Student: The target is a cystatin domain-containing protein from Hexamita inflata: MLFLLYSTQMVGGFTERSLDSIDPKIMSLVSDYMLNTVKQKDFKITSVQSQVVAGINFKFTVEFGGKRAILVVFRSLSQQIEVSSYTELNDEM

The starting antibody Fv is: VH: EVQLVESGGGLVQPGGSLRLSCATSGYTSSYIDIHWMRQAPGKGLEWVAGINLDNGATSHNQRFMDRFTISVDKSTSTAYMQMNSLRAEDTAVYYCARIDIDIDSPEPFKFDVWGQGTLVTVSS VL: DIQMTQSPSSLSASVGDRVTITCRASQDISKGLNWYQQKPGKAPKLLIYYADRLESGVPSRFSGSGSGTDYTLTISSLQPEDFATYYCQQGYTRRLTFGQGTKVEIK

Predicted starting complex, target first:
Amino acid sequence: MLFLLYSTQMVGGFTERSLDSIDPKIMSLVSDYMLNTVKQKDFKITSVQSQVVAGINFKFTVEFGGKRAILVVFRSLSQQIEVSSYTELNDEM
Amino acid sequence: EVQLVESGGGLVQPGGSLRLSCATSGYTSSYIDIHWMRQAPGKGLEWVAGINLDNGATSHNQRFMDRFTISVDKSTSTAYMQMNSLRAEDTAVYYCARIDIDIDSPEPFKFDVWGQGTLVTVSS
Amino acid sequence: DIQMTQSPSSLSASVGDRVTITCRASQDISKGLNWYQQKPGKAPKLLIYYADRLESGVPSRFSGSGSGTDYTLTISSLQPEDFATYYCQQGYTRRLTFGQGTKVEIK
């Protein structure tokens, strides 16, 4: 069990965000990725977190078809956005 | 006014260790990244690693990850770089530089403040 | 990694000359490029960010241009204090990279 206090007081440095606070361009990229790459038009974002370092990482937790996944969007120092990772969680819902 | 001051450089033998410090002052109102760059004698600049002073998150050049680690003491506004297993090719001036990151801004971010540099010499 | 290649490696010019320095990225970096000036024994100083935006306090004789993979720093009328080495740097990706530098010498 890792404790946040030991690992520099913030494990990974992620902070919970309201979905309403997220740039619409980032939200559109998430939707496009889910539709065109994951092939899921029906999905739900259950949380989003941000981490500031060398830009900003936006970590989305998504649910669809009884599955969960983590989708990370990176916004670079020059403000370019991209999906930097997508990982399906192995747990059945 | 934001200022960055590096320290901790010096002469060390191959296989040795040093800890560099980058002390900051004069904060603005945003998240502050501190990044280390290095410059070997007569050579260009190379990015080494960065850390966010507020949340401690790190970003690393994979070339150095096994030997160099970075950390922050938030109470003193100081970033550190621990350099282990030093080699002659690590001889360089090491600079720290900052980026003021406003998560809500659409504007590009930039290294607008640099420290004076600290010299690390690795020789037998 | 995105490789940044500067040309020329060095140049000599006279006061008043127009000087251009180019920087080519190994892939499209969509103007995510900064220019720095470094004088001997000093830290780099930011001149231009986002390819063509002049940093506050930098003389207007400095300008940047370019898009995609090809970028240019221009000094419209070279001054004695412009003797320095110039570096480009991309911030388009997570792993930041610099060009190898261009040394400008004044005759």
């Amino acid at each position: 069990m890792l404790f946040l206090l030991y690992s520099t007081q913030m494990v990974g440095g992620f902070t919970e965000r309201s979905l309403d606070s997220i740039d619409p361009k980032i939200m559109s990229l998430v939707s496009d990725y889910m539709l065109n790459t994951v092939k899921q038009k029906d999905f739900k974002i259950t949380s989003v977190q941000s981490q500031v370092v060398a830009g900003i990482n936006f970590k989305f937790t998504v649910e669809f078809g009884g599955k969960r996944a983590i989708l990370v969007v990176f916004r670079s120092l020059s403000q370019q956005i991209e999906v930097s990772s997508y990982t399906e969680l192995n747990d059945e819902m | 006014e934001v200022q960055l001051v590096e320290s901790g450089g010096g002469l060390v033998q191959p296989g040795g260790s040093l800890r560099l410090s980058c002390a900051t002052s004069g904060y603005t109102s945003s998240y502050i990244d501190i990044h280390w760059m290095r410059q070997a004698p007569g050579k260009g600049l190379e990015w080494v690693a960065g850390i966010n002073l507020d949340n401690g998150a790190t970003s690393h050049n994979q070339r150095f990850m096994d030997r160099f680690t970075i950390s922050v003491d938030k109470s003193t506004s100081t970033a550190y770089m621990q350099m282990n297993s030093l080699r002659a090719e690590d001889t360089a001036v090491y600079y720290c530089a900052r980026i003021d990151i406003d998560i809500d801004s659409p504007e590009p971010f930039k290294f607008d403040v640099w420290g004076q540099g600290t010299l690390v010499t690795v020789s037998s | 990694d995105i490789q940044m290649t500067q040309s020329p490696s060095s140049l000599s010019a006279s006061v008043g000359d127009r000087v251009t320095i180019t920087c080519r990225a190994s892939q499209d970096i969509s103007k995510g490029l900064n220019w720095y000036q470094q004088k001997p024994g000093k830290a780099p100083k930011l001149l231009i960010y986002y390819a063509d935006r002049l940093e506050s306090g930098v003389p207007s004789r400095f300008s940047g241009s370019g898009s995609g993979t090809d970028y240019t720093l221009t000094i419209s009328s070279l001054q004695p204090e412009d003797f320095a080495t110039y570096y480009c740097q991309q911030g388009y990706t997570r792993r930041l990279t610099f060009g190898q530098g261009t040394k400008v010498e004044i005759k």

Tutor: None of these binders has been made or tested; all structures and binding effects are predictions.

Student: Numbering each chain sequentially, if heavy I51A, heavy G56L and light Y92W are made together, is the mutant a stronger or weaker binder?

Tutor: Weaker, by prediction, so the starting sequence remains the working design. Light Trp92 keeps tyrosine's backbone hydrogen bond to target Ser76 and its contact with Gln80, and also reaches Ser78. Heavy residue 51 only grazes target Val53 either way, and heavy 56 makes no lasting contact. Elsewhere, heavy Ile103 gains target Val52, but heavy Ile101 loses target Ile56 and heavy Ser105 loses its backbone bond to target Gln79. Those losses may matter, though no single edit can be blamed.

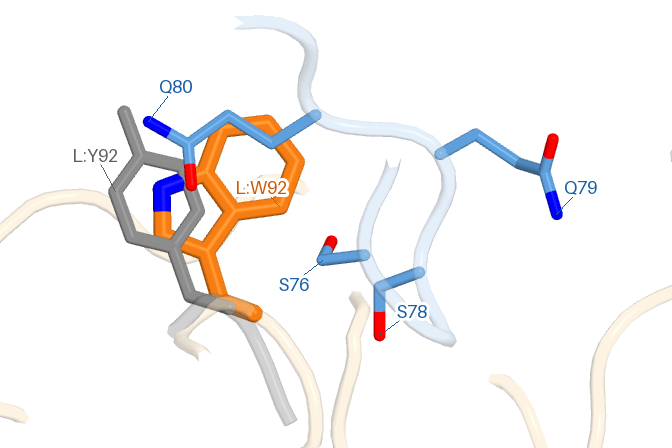
Light Y92W beside target Ser76, Ser78, Gln79 and Gln80, with the old side chain gray, the new one orange and target residues blue. Each close-up shows one of several predicted models, with close polar atoms joined by dashes; the text follows the consensus of the predictions, so the two can differ.

Student: With heavy D112S, would the binder hold the target more firmly?

Tutor: Yes, more firmly in the model, and this becomes the working design. Neither side chain at this CDR-H3 position steadily touches the target. In the same loop, heavy Ile103 trades target Ile56 for Val52, while heavy Phe109 picks up target Ile56. The benefit may come indirectly, through how the loop settles.

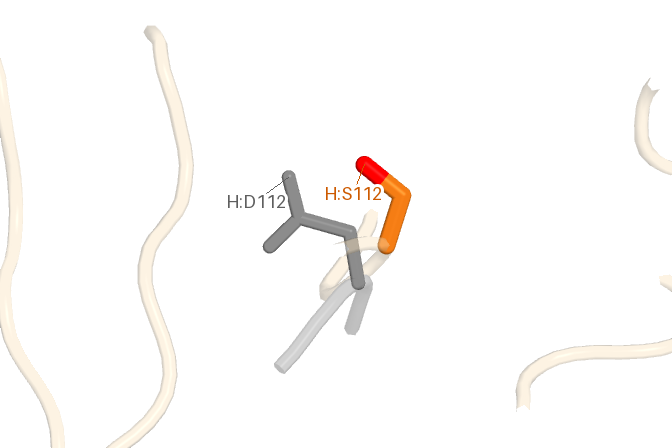
Heavy D112S, with no target residue close enough to draw.

Student: What do you anticipate from heavy I101Y?

Tutor: A large predicted decline. Heavy Ile101 in CDR-H3 rests against target Val52 and Ile56, a good hydrophobic match. With tyrosine, the complex has no reliable arrangement, perhaps because the longer ring and its hydroxyl fit that patch poorly.

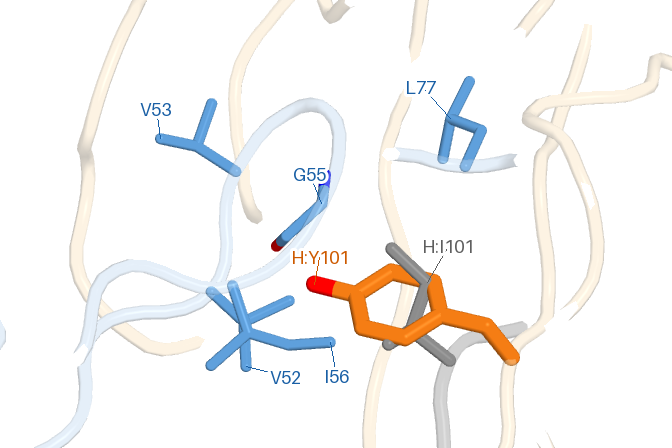
Heavy I101Y overlaid on the earlier pose, near target Val52, Ile56 and Leu77.

Student: Are heavy D33V, N52I and I103Y together likely to reinforce the interaction?

Tutor: No, they are expected to undermine it badly, and the mutant's placement is uncertain. Heavy Asp33 and Asn52 normally hydrogen-bond to the target backbone at Ala54 and Val52, which valine and isoleucine side chains cannot do. Heavy Ile103 lies against target Val52 and Phe58 and bonds through its backbone to Arg75. Lost polar bonds or added bulk could each be responsible.

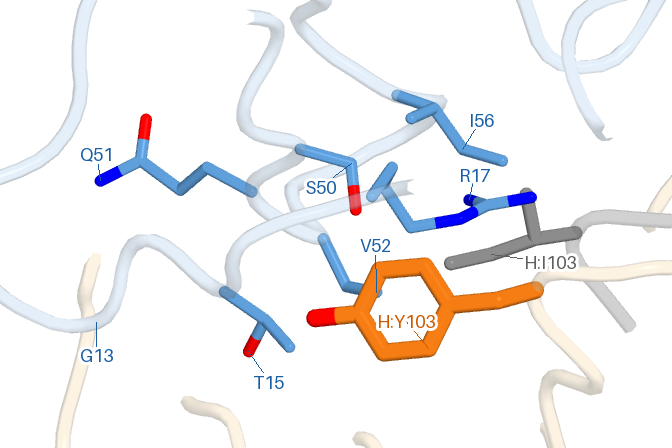
Heavy I103Y with nearby target residues, including Arg17, Val52 and Ile56.

Student: Is it fair to say light G91R outperforms the working design?

Tutor: No, it is predicted to underperform by a wide margin. The backbone of light Gly91 in CDR-L3 hydrogen-bonds to target Ser76 and Ser78. Arginine yields no dependable binding geometry; a long, positive side chain may not suit such a close approach.

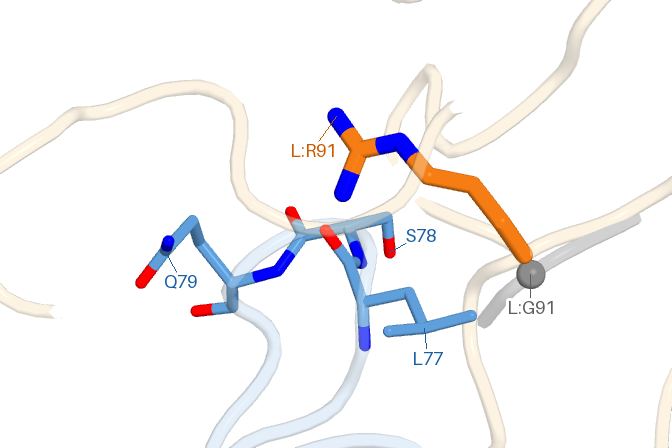
Light G91R overlaid on the earlier pose, beside target Leu77, Ser78 and Gln79.

Student: Does heavy A57Q give a stronger or weaker binder?

Tutor: A much weaker one, as computed. Heavy Ala57 in CDR-H2 nestles against target Gln51 and Val53. Glutamine keeps both, reaches target Gly12 and Gly13, and hydrogen-bonds to Gln51. These contacts don't explain the decline, a reminder that touching more of the target need not help.

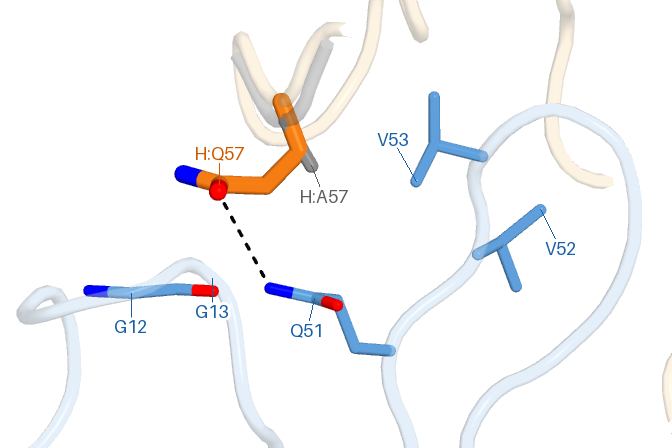
Heavy A57Q among target Gly12, Gly13, Gln51, Val52 and Val53.

Student: Would heavy I51T with light G91D give a firmer hold?

Tutor: Yes, the predicted hold is firmer, and both edits carry forward. Heavy Thr51 only brushes target Val53, as isoleucine does. Light Asp91 adds side-chain contact with target Leu77 and retains backbone bonding to Ser78, though not Ser76. That new contact is a plausible contributor, but the two edits aren't separated.

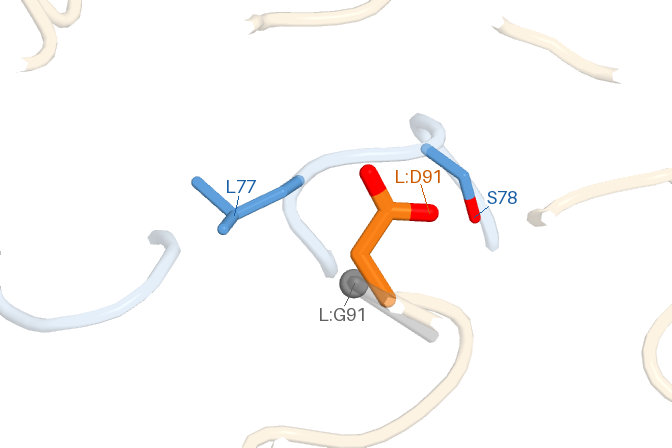
Light G91D beside target Leu77 and Ser78.

Student: What outcome would you expect from light R94V?

Tutor: A steep decline in modelled binding. Light Arg94 in CDR-L3 hydrogen-bonds to target Asn57 and lies against Phe74. Valine touches target Met10, Ala54 and Phe74, and light Tyr92 gains a bond to target Glu82, but the Asn57 bond disappears. Extra hydrophobic contact apparently cannot replace arginine's long, polar reach.

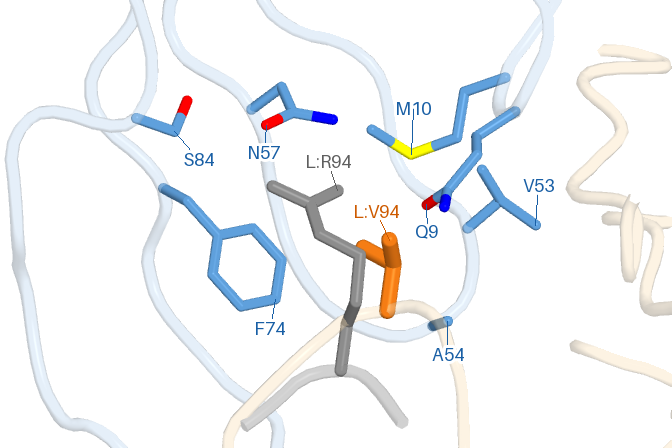
Light R94V near target Met10, Ala54, Asn57 and Phe74.

Student: Is heavy T58I likely to reinforce the interaction?

Tutor: No, the prediction leaves it about as is, so threonine stays. Either side chain at this CDR-H2 position merely skims target Val53, giving the added hydrophobicity little to act on.

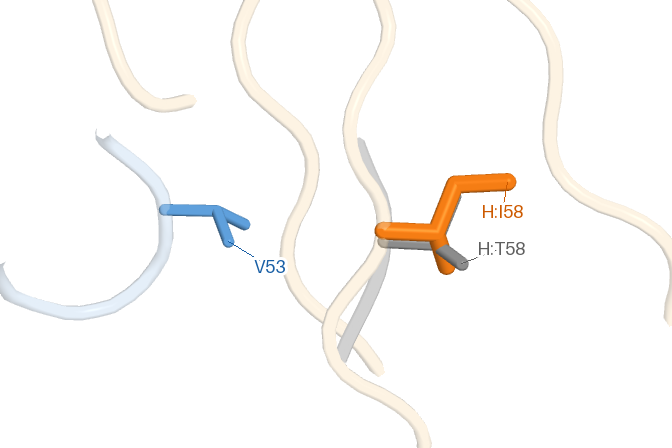
Heavy T58I near target Val53.

Student: Does the mutant with heavy N52W and light R94L outperform the working design?

Tutor: No, it falls far short in the prediction, with no trustworthy placement. Heavy Asn52 hydrogen-bonds to the backbone of target Val52, and light Arg94 to target Asn57. Tryptophan is much bulkier than asparagine, and leucine's side chain cannot hydrogen-bond, so either edit could do harm.

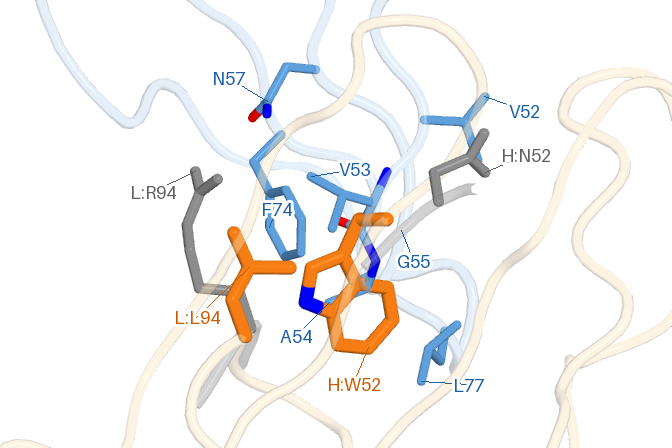
Light R94L and heavy N52W overlaid on the earlier pose, near target Val52, Asn57 and Phe74.

Student: If light D91L is made, is binding stronger or weaker?

Tutor: Predicted binding is far weaker. Light Asp91 touches target Leu77 and bonds through its backbone to Ser78, whereas the leucine mutant has no clear bound arrangement. A neighbouring target leucine evidently doesn't make this a hydrophobic pocket. Together with the arginine result, this suggests limited room.

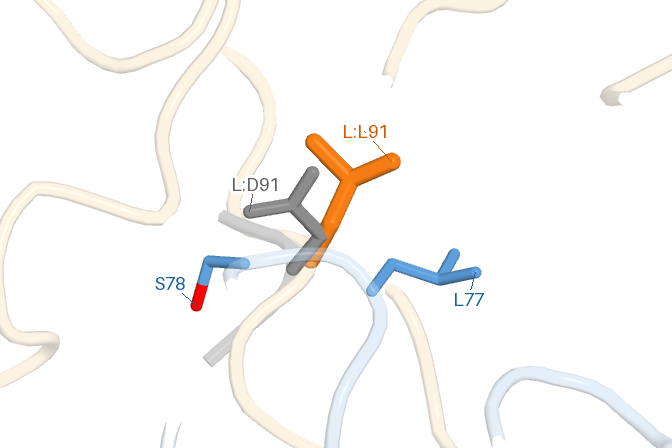
Light D91L overlaid on the earlier pose, beside target Leu77 and Ser78.

Student: Would the binder grip more firmly with heavy D104G?

Tutor: No, about as firmly as before in the model, and aspartate stays. Here both residues hardly reach target Arg75. Heavy Asp104 forms a salt bridge with target Arg17 in the starting structure, but its side chain seems dispensable.

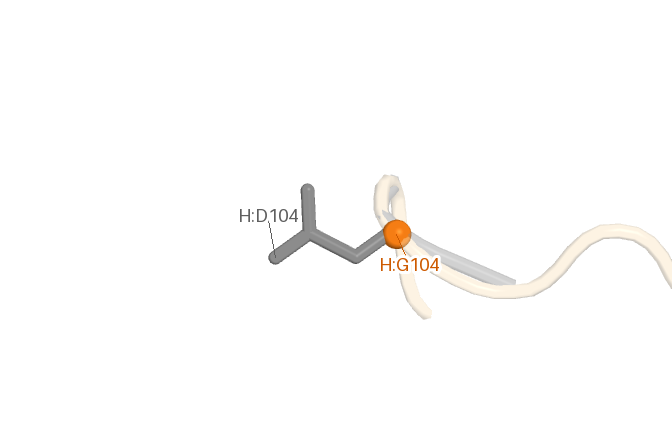
Heavy D104G, with no target residue near enough to show.

Student: What do you anticipate from heavy T58L, heavy S59E and light Y92S?

Tutor: A predicted improvement, and all three join the working design. Heavy residue 58 still only grazes target Val53. Heavy Glu59 rests on target Ala54, which serine scarcely reaches. Light Ser92 keeps the backbone bond to target Ser76 and replaces tyrosine's packing against Gln80 with a hydrogen bond. Light Ser30 and Asp91 gain backbone bonds to target Gln80 and Ser78 respectively, while heavy Phe109 loses target Gln79. A closer polar fit may explain the gain, though no edit earns the credit alone.

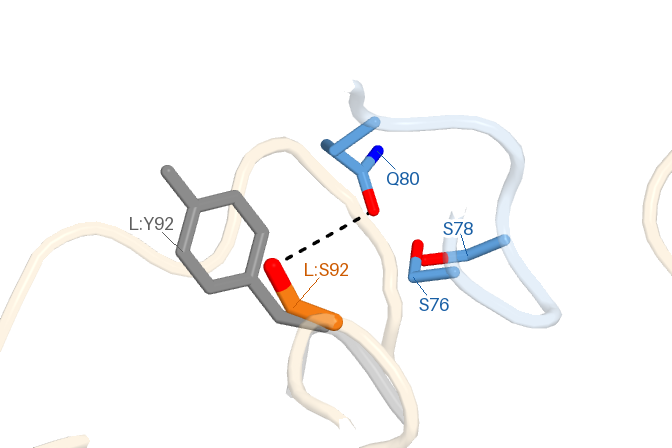
Light Y92S beside target Ser76, Ser78 and Gln80.

Student: Is the interaction likely to be reinforced by light G32L?

Tutor: No, it is expected to be severely undermined. Light Gly32 in CDR-L1 just brushes target Ser78; leucine presses against Ser78 and Gln80. Light Tyr50 gains a bond to target Gln80 and light Arg94 leans on target Asn57, but light Ser30 loses its hold on Gln80 and heavy Glu59 leaves target Ala54. The bulk seems to displace a better arrangement.

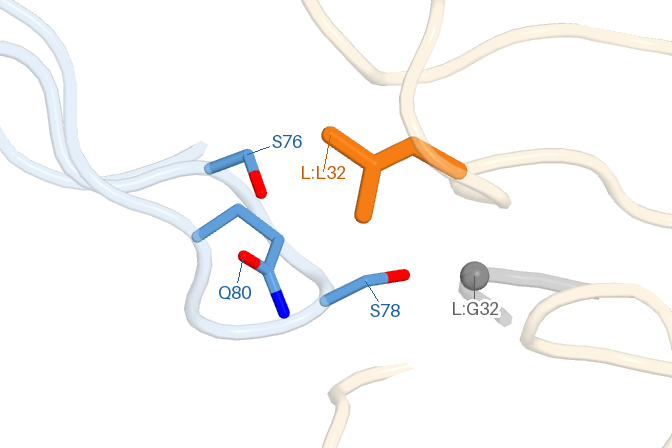
Light G32L near target Ser76, Ser78 and Gln80.

Student: Do light I29L and R94T together outperform the working design?

Tutor: No, they are predicted to underperform. Light residue 29 hardly touches target Gln80 either way. Light Thr94 keeps target Phe74 but lacks arginine's hydrogen bonds to Asn57 and Ser84. Light Asp91 and Ser92 also lose backbone bonding to target Ser78 and Ser76, the former only partly, and heavy Glu59 loses target Ala54. Given light R94V, losing arginine is the likelier cause.

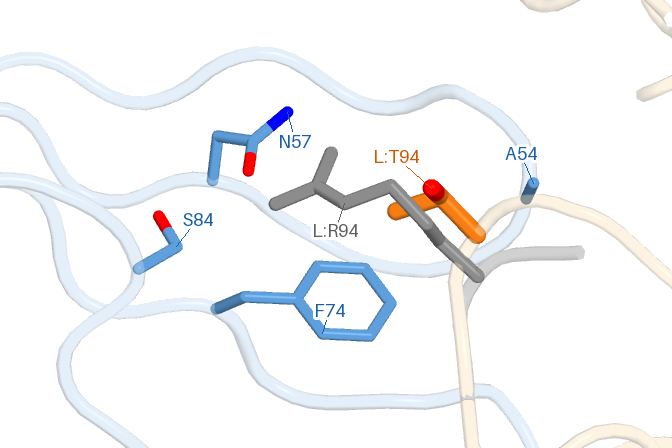
Light R94T among target Ala54, Asn57, Phe74 and Ser84.

Student: With heavy E107G, light D91A and light L96F, is the binder stronger or weaker?

Tutor: Much weaker by prediction, and its position on the target is unresolved. Light Asp91 and Leu96 both touch target Leu77, and heavy Glu107 bonds through its backbone to target Gln79. Alanine and phenylalanine may reshape the seat for that leucine, while glycine may loosen CDR-H3, but their effects can't be told apart.

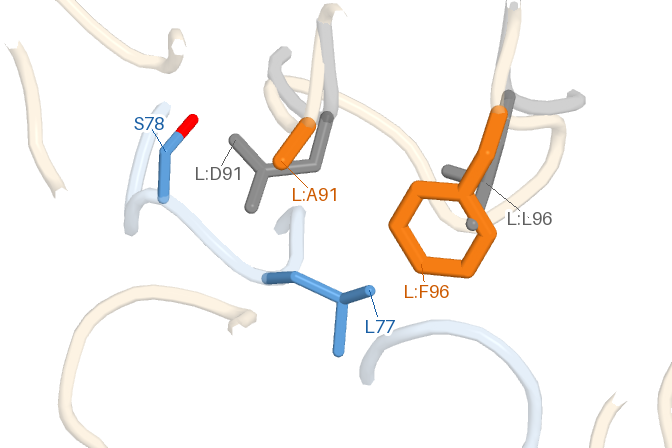
Light D91A and L96F overlaid on the earlier pose, beside target Leu77 and Ser78.

Student: Would heavy A57Y with light G32L hold the target more firmly?

Tutor: No, far less firmly in the model, with no convincing bound structure. Heavy Ala57 fits against target Gln51 and Val53, and light Gly32 skirts target Ser78. Enlarging either position alone is already unfavorable, so crowding at both is plausible.

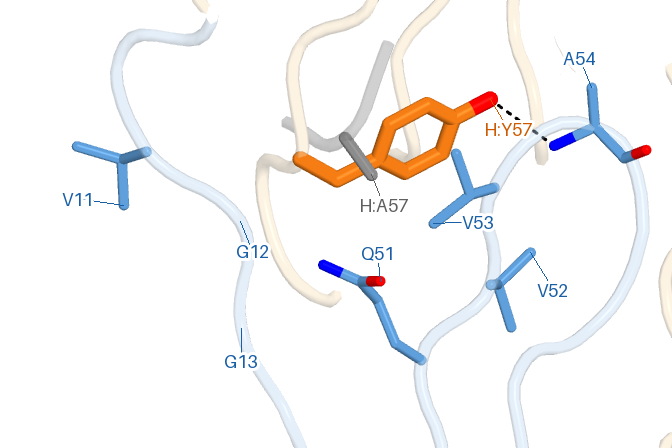
Heavy A57Y near target Gly12, Gly13, Gln51 and Val53.

Student: Which design comes out best overall?

Tutor: The one carrying heavy I51T, T58L, S59E and D112S with light G91D and Y92S. It is predicted to bind far better than the start, with a confidently modelled interface. Its sequence is: VH: EVQLVESGGGLVQPGGSLRLSCATSGYTSSYIDIHWMRQAPGKGLEWVAGTNLDNGALEHNQRFMDRFTISVDKSTSTAYMQMNSLRAEDTAVYYCARIDIDIDSPEPFKFSVWGQGTLVTVSS VL: DIQMTQSPSSLSASVGDRVTITCRASQDISKGLNWYQQKPGKAPKLLIYYADRLESGVPSRFSGSGSGTDYTLTISSLQPEDFATYYCQQDSTRRLTFGQGTKVEIK

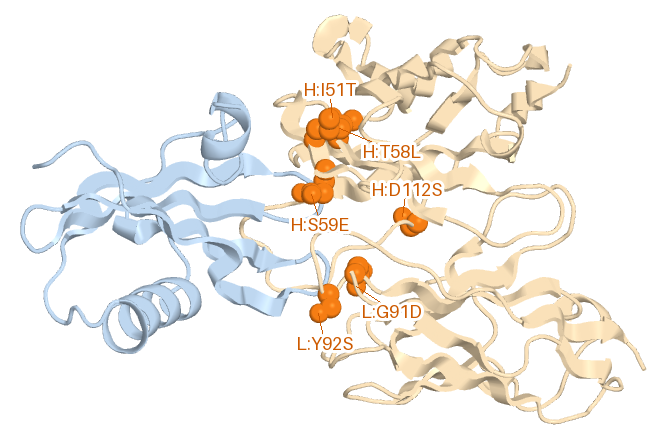
The final complex, with the target pale blue, the binder pale orange and side chains that differ from the start as orange spheres.

Student: So what does this target want from a binder?

Tutor: The predictions favor gripping two stretches. Along target Val52 to Ile56, they favor short polar side chains that bond to the backbone, as heavy Asp33, Asn52 and Asn55 do, beside aliphatic packing from heavy Ile101 and Ile103.

Along target Ser76 to Gln80, they favor surrounding Leu77 with hydrophobic heavy Ile99, heavy Phe109 and light Leu96, while compact, polar light Asp91 and Ser92 supply hydrogen bonds, largely through their backbones. Light 94 fares best as arginine, reaching target Asn57 and Ser84 while resting on Phe74.

They argue against bulk at heavy 57 and light 32, tyrosine at heavy 101, and arginine or leucine at light 91. Heavy 58 and 104 appear more forgiving. Added contacts seem a poor trade when they crowd a close fit or cost existing hydrogen bonds.